The site on this target, a bacterial DUF306 domain-containing protein, posed a problem of mixed chemistry. Its exposed strands and loops scattered a few hydrophobic side chains among serines, asparagines and charged groups. A binder had to cover the greasy spots while replacing the hydrogen bonds that the polar groups would otherwise make with water.

Target sequence: MLEGFKQYNMTIGTASVSITENGIAFSKTTIIKMDKVPYVKLLIDEEGKRIAIQKAWEDDEGAISFYNNQKIVSVRWNNKELLKTIAKMMNWELSGNVYRVDGDYIAEEEAMIFDLKEAEKSSSK

Starting design, an 88-residue minibinder: SEELERAQERLIDAMFLIALSDADDEDEMEVAVLADKFANAVKAGDTDKALRTFYEIADTAKFDPETFSYLYDLFQEWAAANEEYNNQ

Structure prediction before any mutation:
Amino acid sequence: MLEGFKQYNMTIGTASVSITENGIAFSKTTIIKMDKVPYVKLLIDEEGKRIAIQKAWEDDEGAISFYNNQKIVSVRWNNKELLKTIAKMMNWELSGNVYRVDGDYIAEEEAMIFDLKEAEKSSSK
Amino acid sequence: SEELERAQERLIDAMFLIALSDADDEDEMEVAVLADKFANAVKAGDTDKALRTFYEIADTAKFDPETFSYLYDLFQEWAAANEEYNNQ
């Protein structure tokens, strides 16, 4: 039996999301930690300044397409209303800036939480 | 123009998805910055800036020749649509 063996994960990195005026993109590590699920629910904690993605089924209320390309480990959302909501919540100027937020995976909730207060801001000109 | 807008979004979407997938973890922030810069140049119709940024992304994300060729074809399709729009 394989008792005592531990799976070695060749993928190493930080779970994160990048938020720009041109969309929201999730890191490879985020997608892998979310088990490449095809659907998530998007949760917004306006008072706590947090967003989260939670594993979901296609028929769950509020389910949003997430990972759907087996060749490319990447997910991008281009939803202007969502971007406006986040920018208003954080008083961010998205034009010419990229905000990157590390994610924290909570296994018992099957969710990745991004604390927007901890964003790293970089100029994209 | 509907054709120009579709070509723009196809190119921008593909660039974001592929560049962030191909980049090493330590380069993901730089690639996100470059992809945003690229998207804005494409939306502005600034072909020279878009092309320069394209090459910066290709170098930073370390595109293999197949990936480069695919994205460059989408770039050329957008550039042609942009030129046609400007000539109307």

The binder's first helix lay along target residues Ile72 to Asn78, and a short loop passed the target's Lys28. Its second helix crossed a surface formed by the target's Thr20, Asn22, Val98, Arg100 and Ser124. Each mutant was made from the best design so far, the incumbent, and compared with it. Every structure and binding outcome here came from prediction, with nothing measured by experiment.

## Mutant 1: V33I and D36Q

Both mutations lay in helix 2. Binder Val33 had rested on target Val98 and Ser124, while binder Asp36 had hydrogen-bonded to target Thr20, Asn22 and Ser124. Predicted binding was much weaker, and the starting design remained the incumbent. Ile33 exchanged target Ser124 for Ser122, and Gln36 lost the hydrogen bond to Ser124. Binder Asn40 also lost its bonds to target Glu21 and Asn22. The longer side chains may have crowded a close fit, though their effects could not be separated.

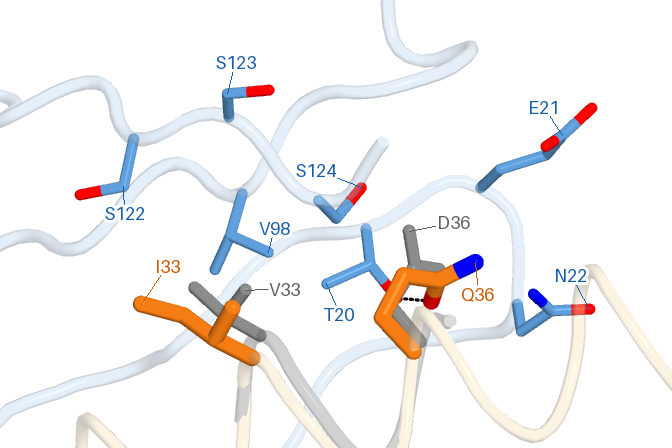
V33I and D36Q near target Thr20, Asn22, Val98 and Ser124, with old side chains in gray, new ones in orange and target residues in blue. The close-ups each come from a single predicted structure, whose polar contacts are dashed; some don't hold up in repeat predictions, and the text doesn't count them.

## Mutant 2: L17Y and D25A

In helix 1, Leu17 had lain across target Ser74, Val75 and Arg76, with a backbone hydrogen bond to Ser74. Asp25, in helix 2, had touched target Gly13. The mutant scored below the incumbent. Tyr17 sat instead against target Ile31, Val73 and Ser74, Ala25 only grazed target Thr14, and binder Ser21 lost its hydrogen bonds. The ring may have been too bulky, but losing the aspartate could also have mattered.

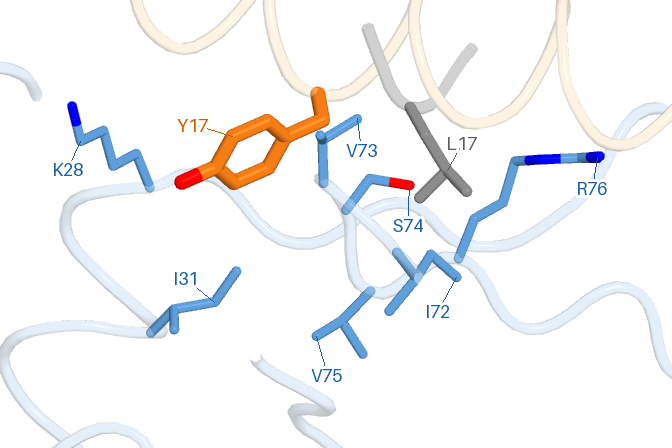
L17Y beside target Ile31, Val73, Ser74, Val75 and Arg76.

## Mutant 3: V33Q

The binder's Val33, which touched target Val98 and Ser124, became a longer, polar glutamine. Predicted binding weakened. Gln33 still met Val98 and gained hydrogen bonds to target Ser122 and the Ser123 backbone, but like isoleucine it left Ser124. A compact side chain probably fitted better, and hydrogen bonds that merely replace those to water often gain little.

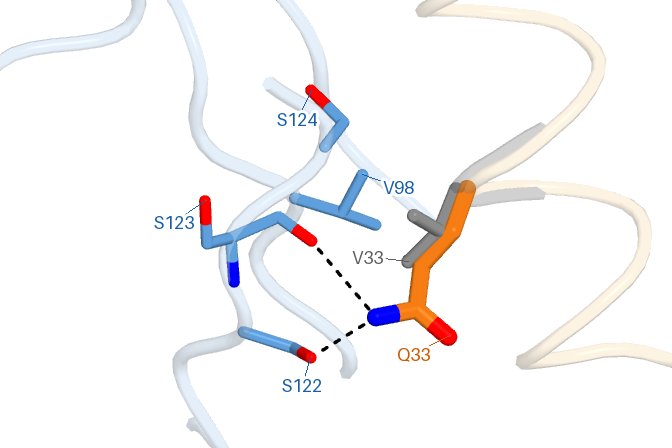
V33Q with target Val98, Ser122, Ser123 and Ser124.

## Mutant 4: D13N

Asp13, in helix 1, had formed a salt bridge with target Arg76. Its neutral counterpart scored above the starting design, and this mutant became the incumbent. Asn13 hydrogen-bonded to the same arginine, and a salt bridge appeared between binder Glu28 and target Lys28. Since binder Glu9 already paired with Arg76, a second acid may have added little while costing more to strip of water.

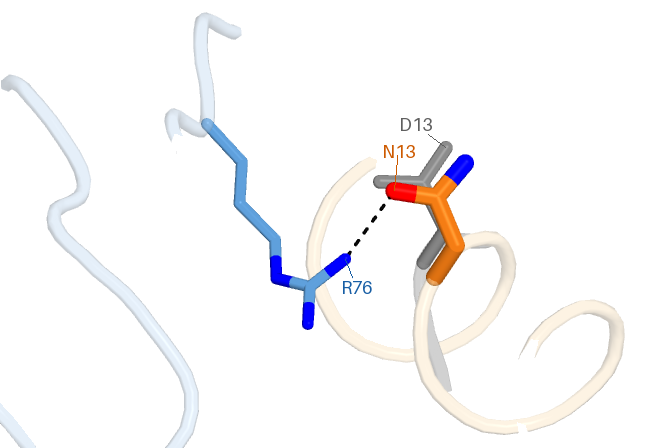
D13N facing target Arg76.

## Mutant 5: A32G

Ala32, in helix 2, had made only light contact with target Ser18 and Val98. Without its methyl group, predicted binding was weaker. Gly32 retained just a faint touch on Val98. The methyl may have filled a small gap or steadied the helix, since glycine makes a backbone more flexible.

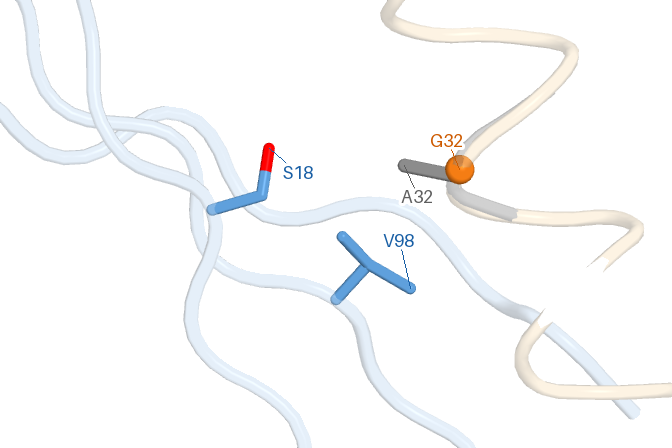
A32G near target Ser18 and Val98.

## Mutant 6: E28V and A39L

Two helix 2 positions received branched hydrophobic residues. Glu28 had touched target Ser27 and held target Lys28 by a salt bridge and a hydrogen bond to its backbone, while Ala39 had rested on target Asn22. The pair scored below the incumbent. Leu39 still met Asn22, but Val28 made only glancing contacts. The binder shifted, and its Glu9 and Asn13 let go of target Arg76. Either the missing charge or the added bulk could have displaced it.

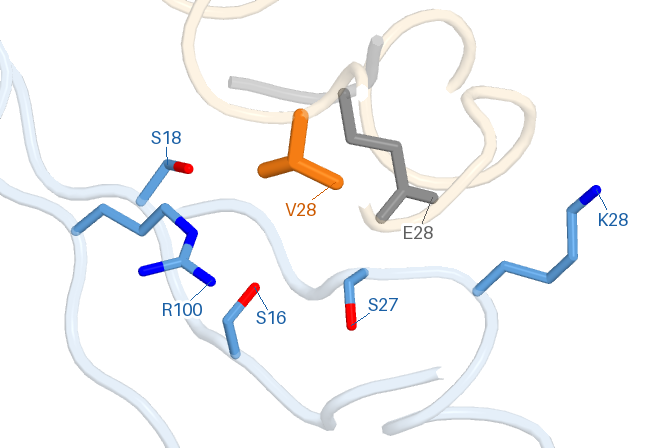
E28V among target Ser16, Ser18, Ser27, Lys28 and Arg100.

## Mutant 7: D24T

Asp24, in the loop between the helices, had only brushed target Lys28. Predicted binding came out weaker with threonine. Thr24 had no lasting target contact, and Lys28 lost its backbone hydrogen bond with binder Ala23 and its salt bridges with binder Asp25 and Glu28. Threonine branches close to the backbone, which may have reshaped the loop and moved these neighbours.

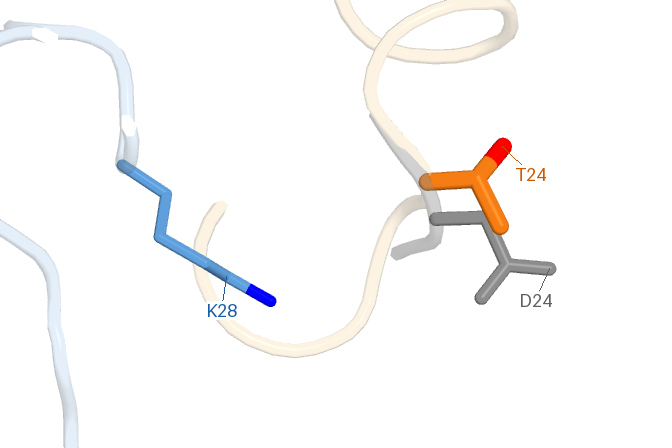
D24T near target Lys28.

## Mutant 8: S21V and N40Y

Ser21, in helix 1, had touched target Ile72 and Val73 and hydrogen-bonded to the Val73 backbone. Asn40, in helix 2, had bonded to target Glu21 and Asn22. This mutant scored far below the incumbent. Val21 left its former partners, and Tyr40 kept a bond to Glu21 but traded Asn22 for target Gly96. The whole binder moved, losing its salt bridge and hydrogen bond to target Arg76. Either larger residue might have forced the move.

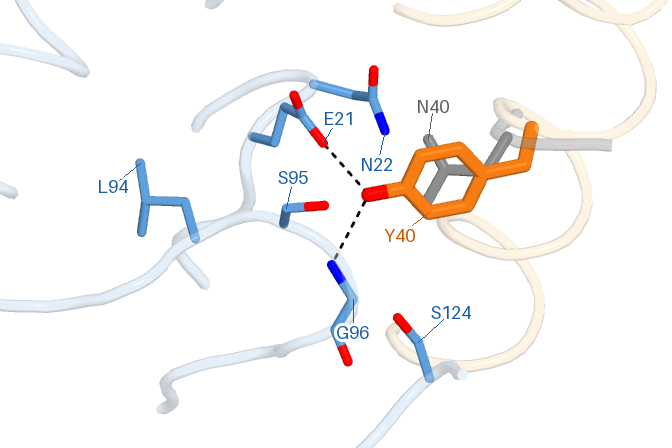
N40Y with target Glu21, Asn22 and Gly96.

## Mutant 9: D24K

This mutation reversed the charge of binder Asp24, at the edge of target Lys28. Predicted binding was essentially unchanged, so the incumbent stayed. Lys24 skimmed the target lysine just as aspartate had. Charge apparently mattered little here, which supported shape as the explanation for the threonine result.

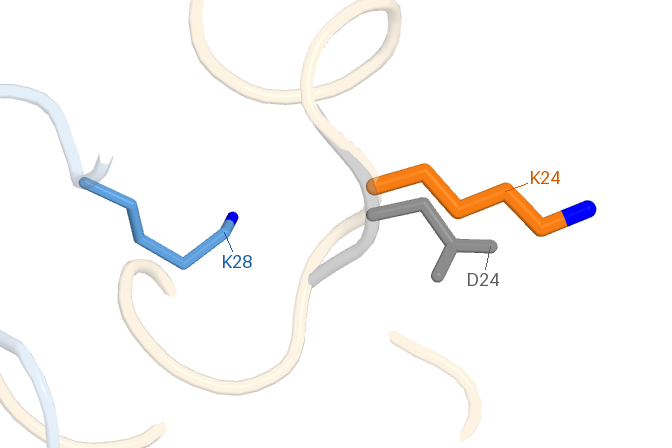
D24K near target Lys28.

## Mutant 10: S21E

Glutamate replaced binder Ser21, the neighbour of target Ile72 and Val73. The result scored below the incumbent. The new residue kept both contacts and the hydrogen bond to the Val73 backbone, but binder Ala23 and Asp25 lost their hold on target Lys28. Binder Glu28 gained a salt bridge to target Arg100. Accommodating the larger side chain probably disturbed the adjoining loop.

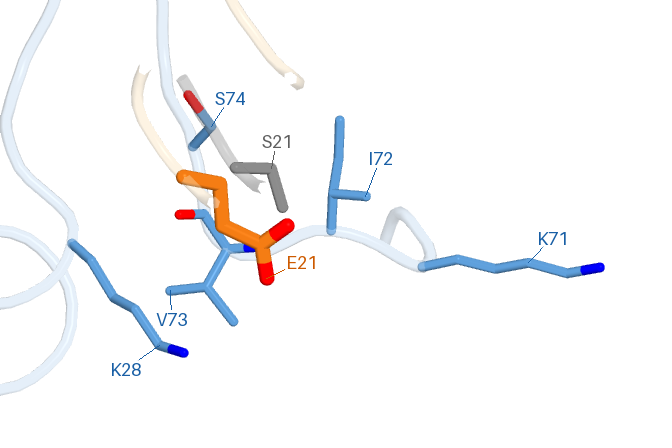
S21E beside target Lys28, Ile72 and Val73.

## Mutant 11: A39G and F54L

Binder Ala39 had leaned on target Asn22, whereas Phe54, in helix 3, had no consistent contact with the target. Predicted binding was stronger, and both mutations joined D13N in the incumbent. Gly39 scarcely touched Asn22, and Leu54 stayed out of the interface. Binder Asp36 gained a backbone hydrogen bond to Asn22 and no longer lay close to the like-charged target Glu21, although binder Asn40 lost its bond to that glutamate. Removing the methyl may have let helix 2 settle, but an indirect effect of F54L was also possible.

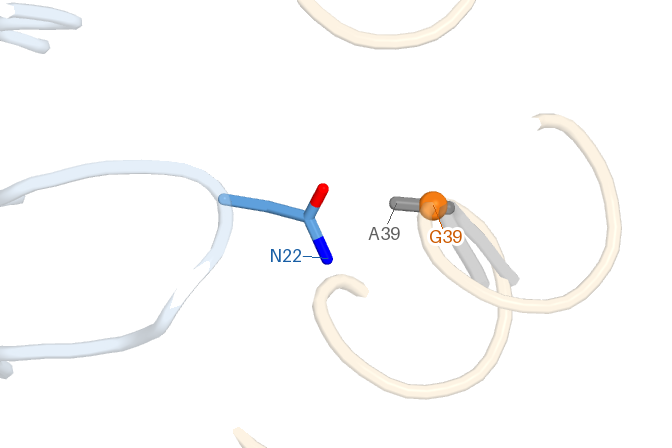
A39G next to target Asn22.

## Mutant 12: M29F

In the incumbent, Met29 of helix 2 lay on target Val98 and Arg100. With phenylalanine there, the mutant scored above the incumbent and replaced it. Phe29 kept both partners and also reached target Ser122. A flat, rigid ring probably covered the valine and the arginine side chain more effectively than flexible methionine, with less freedom to lose on binding.

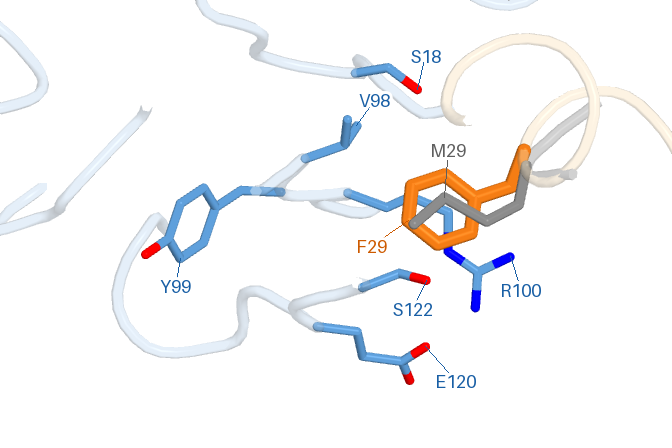
M29F against target Val98, Arg100 and Ser122.

## Mutant 13: D24E

The loop's Asp24, still in marginal contact with target Lys28, was lengthened by one carbon. The mutant scored about level with the incumbent and was not kept. Glu24 came no more firmly into contact with the lysine. Again, a side chain without threonine's early branch seemed to be tolerated.

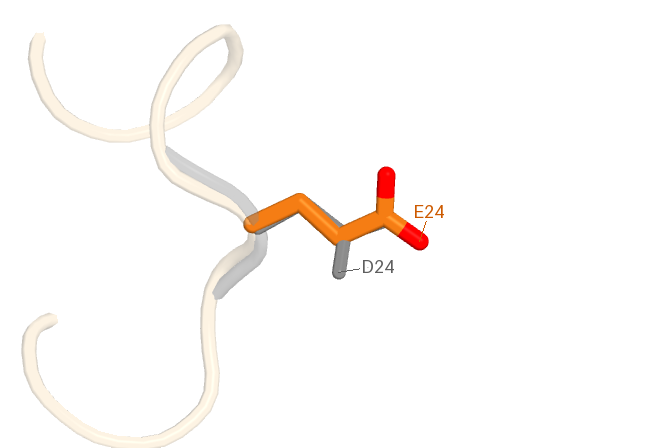
D24E, with no target residue close enough to be drawn.

## Mutant 14: D36L

Binder Asp36 had hydrogen-bonded to target Thr20, Asn22 and Ser124 while lying against target Val98. With leucine, predicted binding was far weaker. No reliable bound arrangement emerged, so new contacts could not be described. Leucine is similar in size but has no side-chain hydrogen-bonding groups, and would likely have left the polar cluster unsatisfied. Together with the glutamine mutant, this suggested a need for both short reach and polarity.

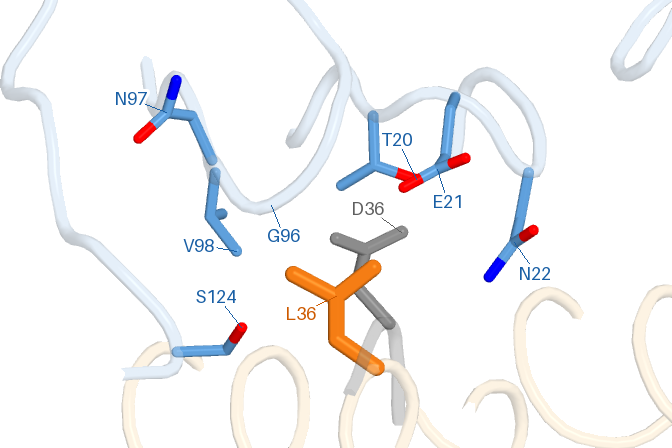
D36L with target Thr20, Asn22, Val98 and Ser124.

## Mutant 15: N13Q

Binder Asn13, hydrogen-bonded to target Arg76, became the longer amide glutamine. Predicted binding hardly moved, and asparagine was retained. Gln13 bonded to the same arginine, whose flexibility presumably accommodated either length.

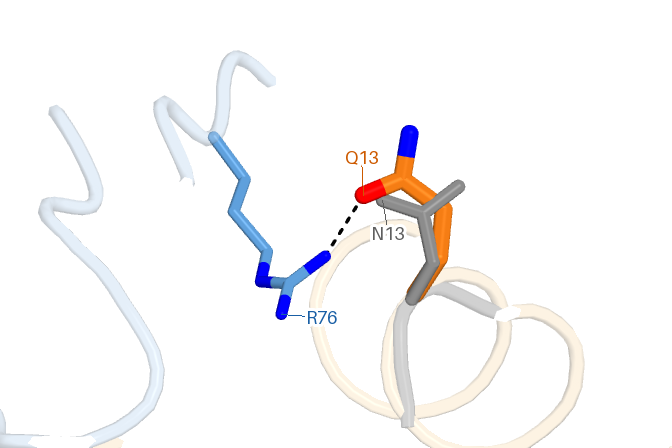
N13Q facing target Arg76.

## Mutant 16: S21A and E26D

Binder Ser21 had touched target Ile72 and bonded to the Val73 backbone, while Glu26, in helix 2, had no regular target partner. The pair scored about the same as the incumbent, which stayed. Ala21 kept Ile72 but lost the hydrogen bond, Asp26 remained out of contact, and binder Phe16 gained a contact with target Thr20. Given the valine and glutamate mutants, smallness at position 21 seemed more important than the hydroxyl.

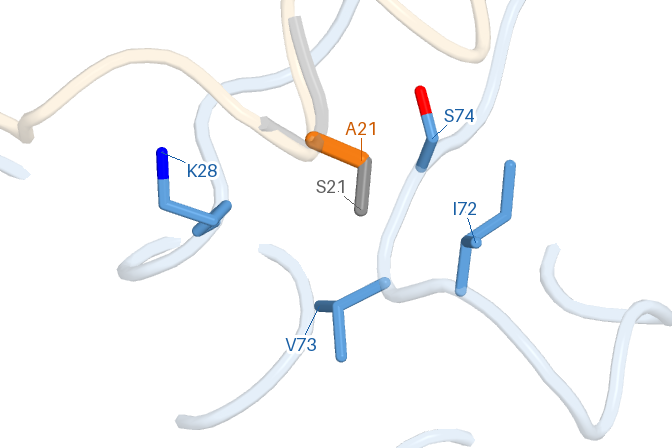
S21A beside target Ile72 and Val73.

## Mutant 17: A23G and K37R

The loop's Ala23 had made a backbone hydrogen bond to target Lys28, and Lys37 of helix 2 had lain against target Ser124 and Lys125. Predicted binding was weaker, and neither mutation was kept. Arg37 bonded to the Ser124 backbone but left Lys125, while Gly23 lost steady contact. Binder Leu20 also released target Lys28, and binder Ser21 left target Ile72 and Val73. Glycine may have loosened the loop, though the arginine's share was unknown.

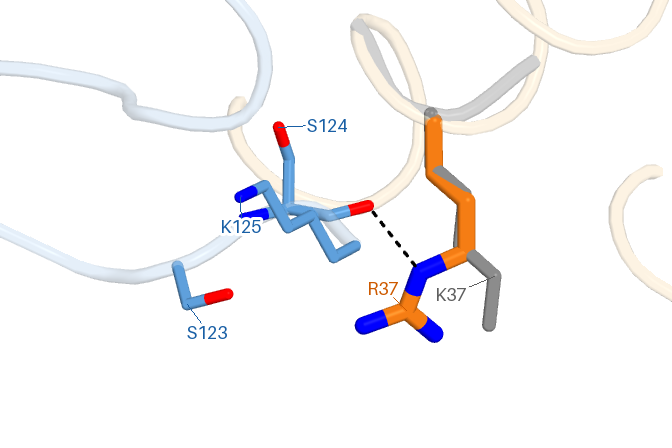
K37R with target Ser123, Ser124 and Lys125.

## What the predictions favored

The best design overall was mutant 12, carrying D13N, M29F, A39G and F54L. Its predicted binding was much stronger than that of the starting design, and its interface was modelled with confidence.

Final design: SEELERAQERLINAMFLIALSDADDEDEFEVAVLADKFGNAVKAGDTDKALRTLYEIADTAKFDPETFSYLYDLFQEWAAANEEYNNQ

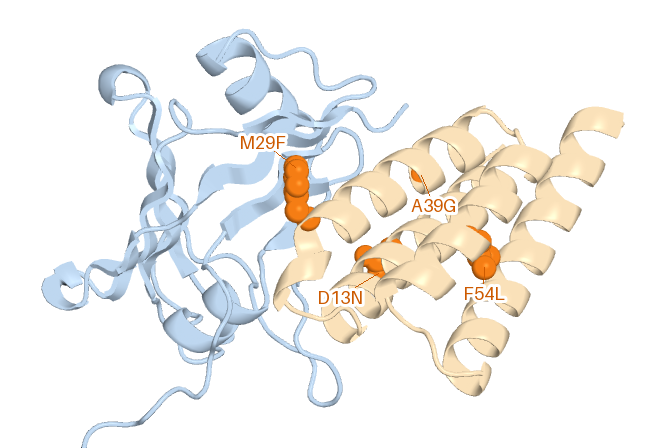
The whole final complex, with the target in pale blue, the binder in pale orange and side chains that differ from the start as orange spheres.

On helix 1, the predictions favored a neutral amide at position 13, sharing target Arg76 with binder Glu9, and a small residue at position 21. Binder Phe16 and Leu17 supplied packing along the same face, although neither was tested alone. Around the loop, the final model held target Lys28 through backbone hydrogen bonds from binder Leu20 and Ala23 and salt bridges from Asp25 and Glu28. Position 24 accepted either charge, but not threonine.

On helix 2, the predictions favored an aromatic ring at 29, alanine over glycine at 32 and compact valine at 33, all near target Val98. Above all, they favored a short, polar aspartate at 36, bonded to target Thr20, Asn22 and Ser124. Binder Asn40 and Lys43 added bonds to Asn22, and glycine at 39 was favored only as tested, together with F54L. The changes to avoid were a hydrophobic residue at 36, extra bulk at 21 or 33, and anything that pulled the binder's loop away from target Lys28.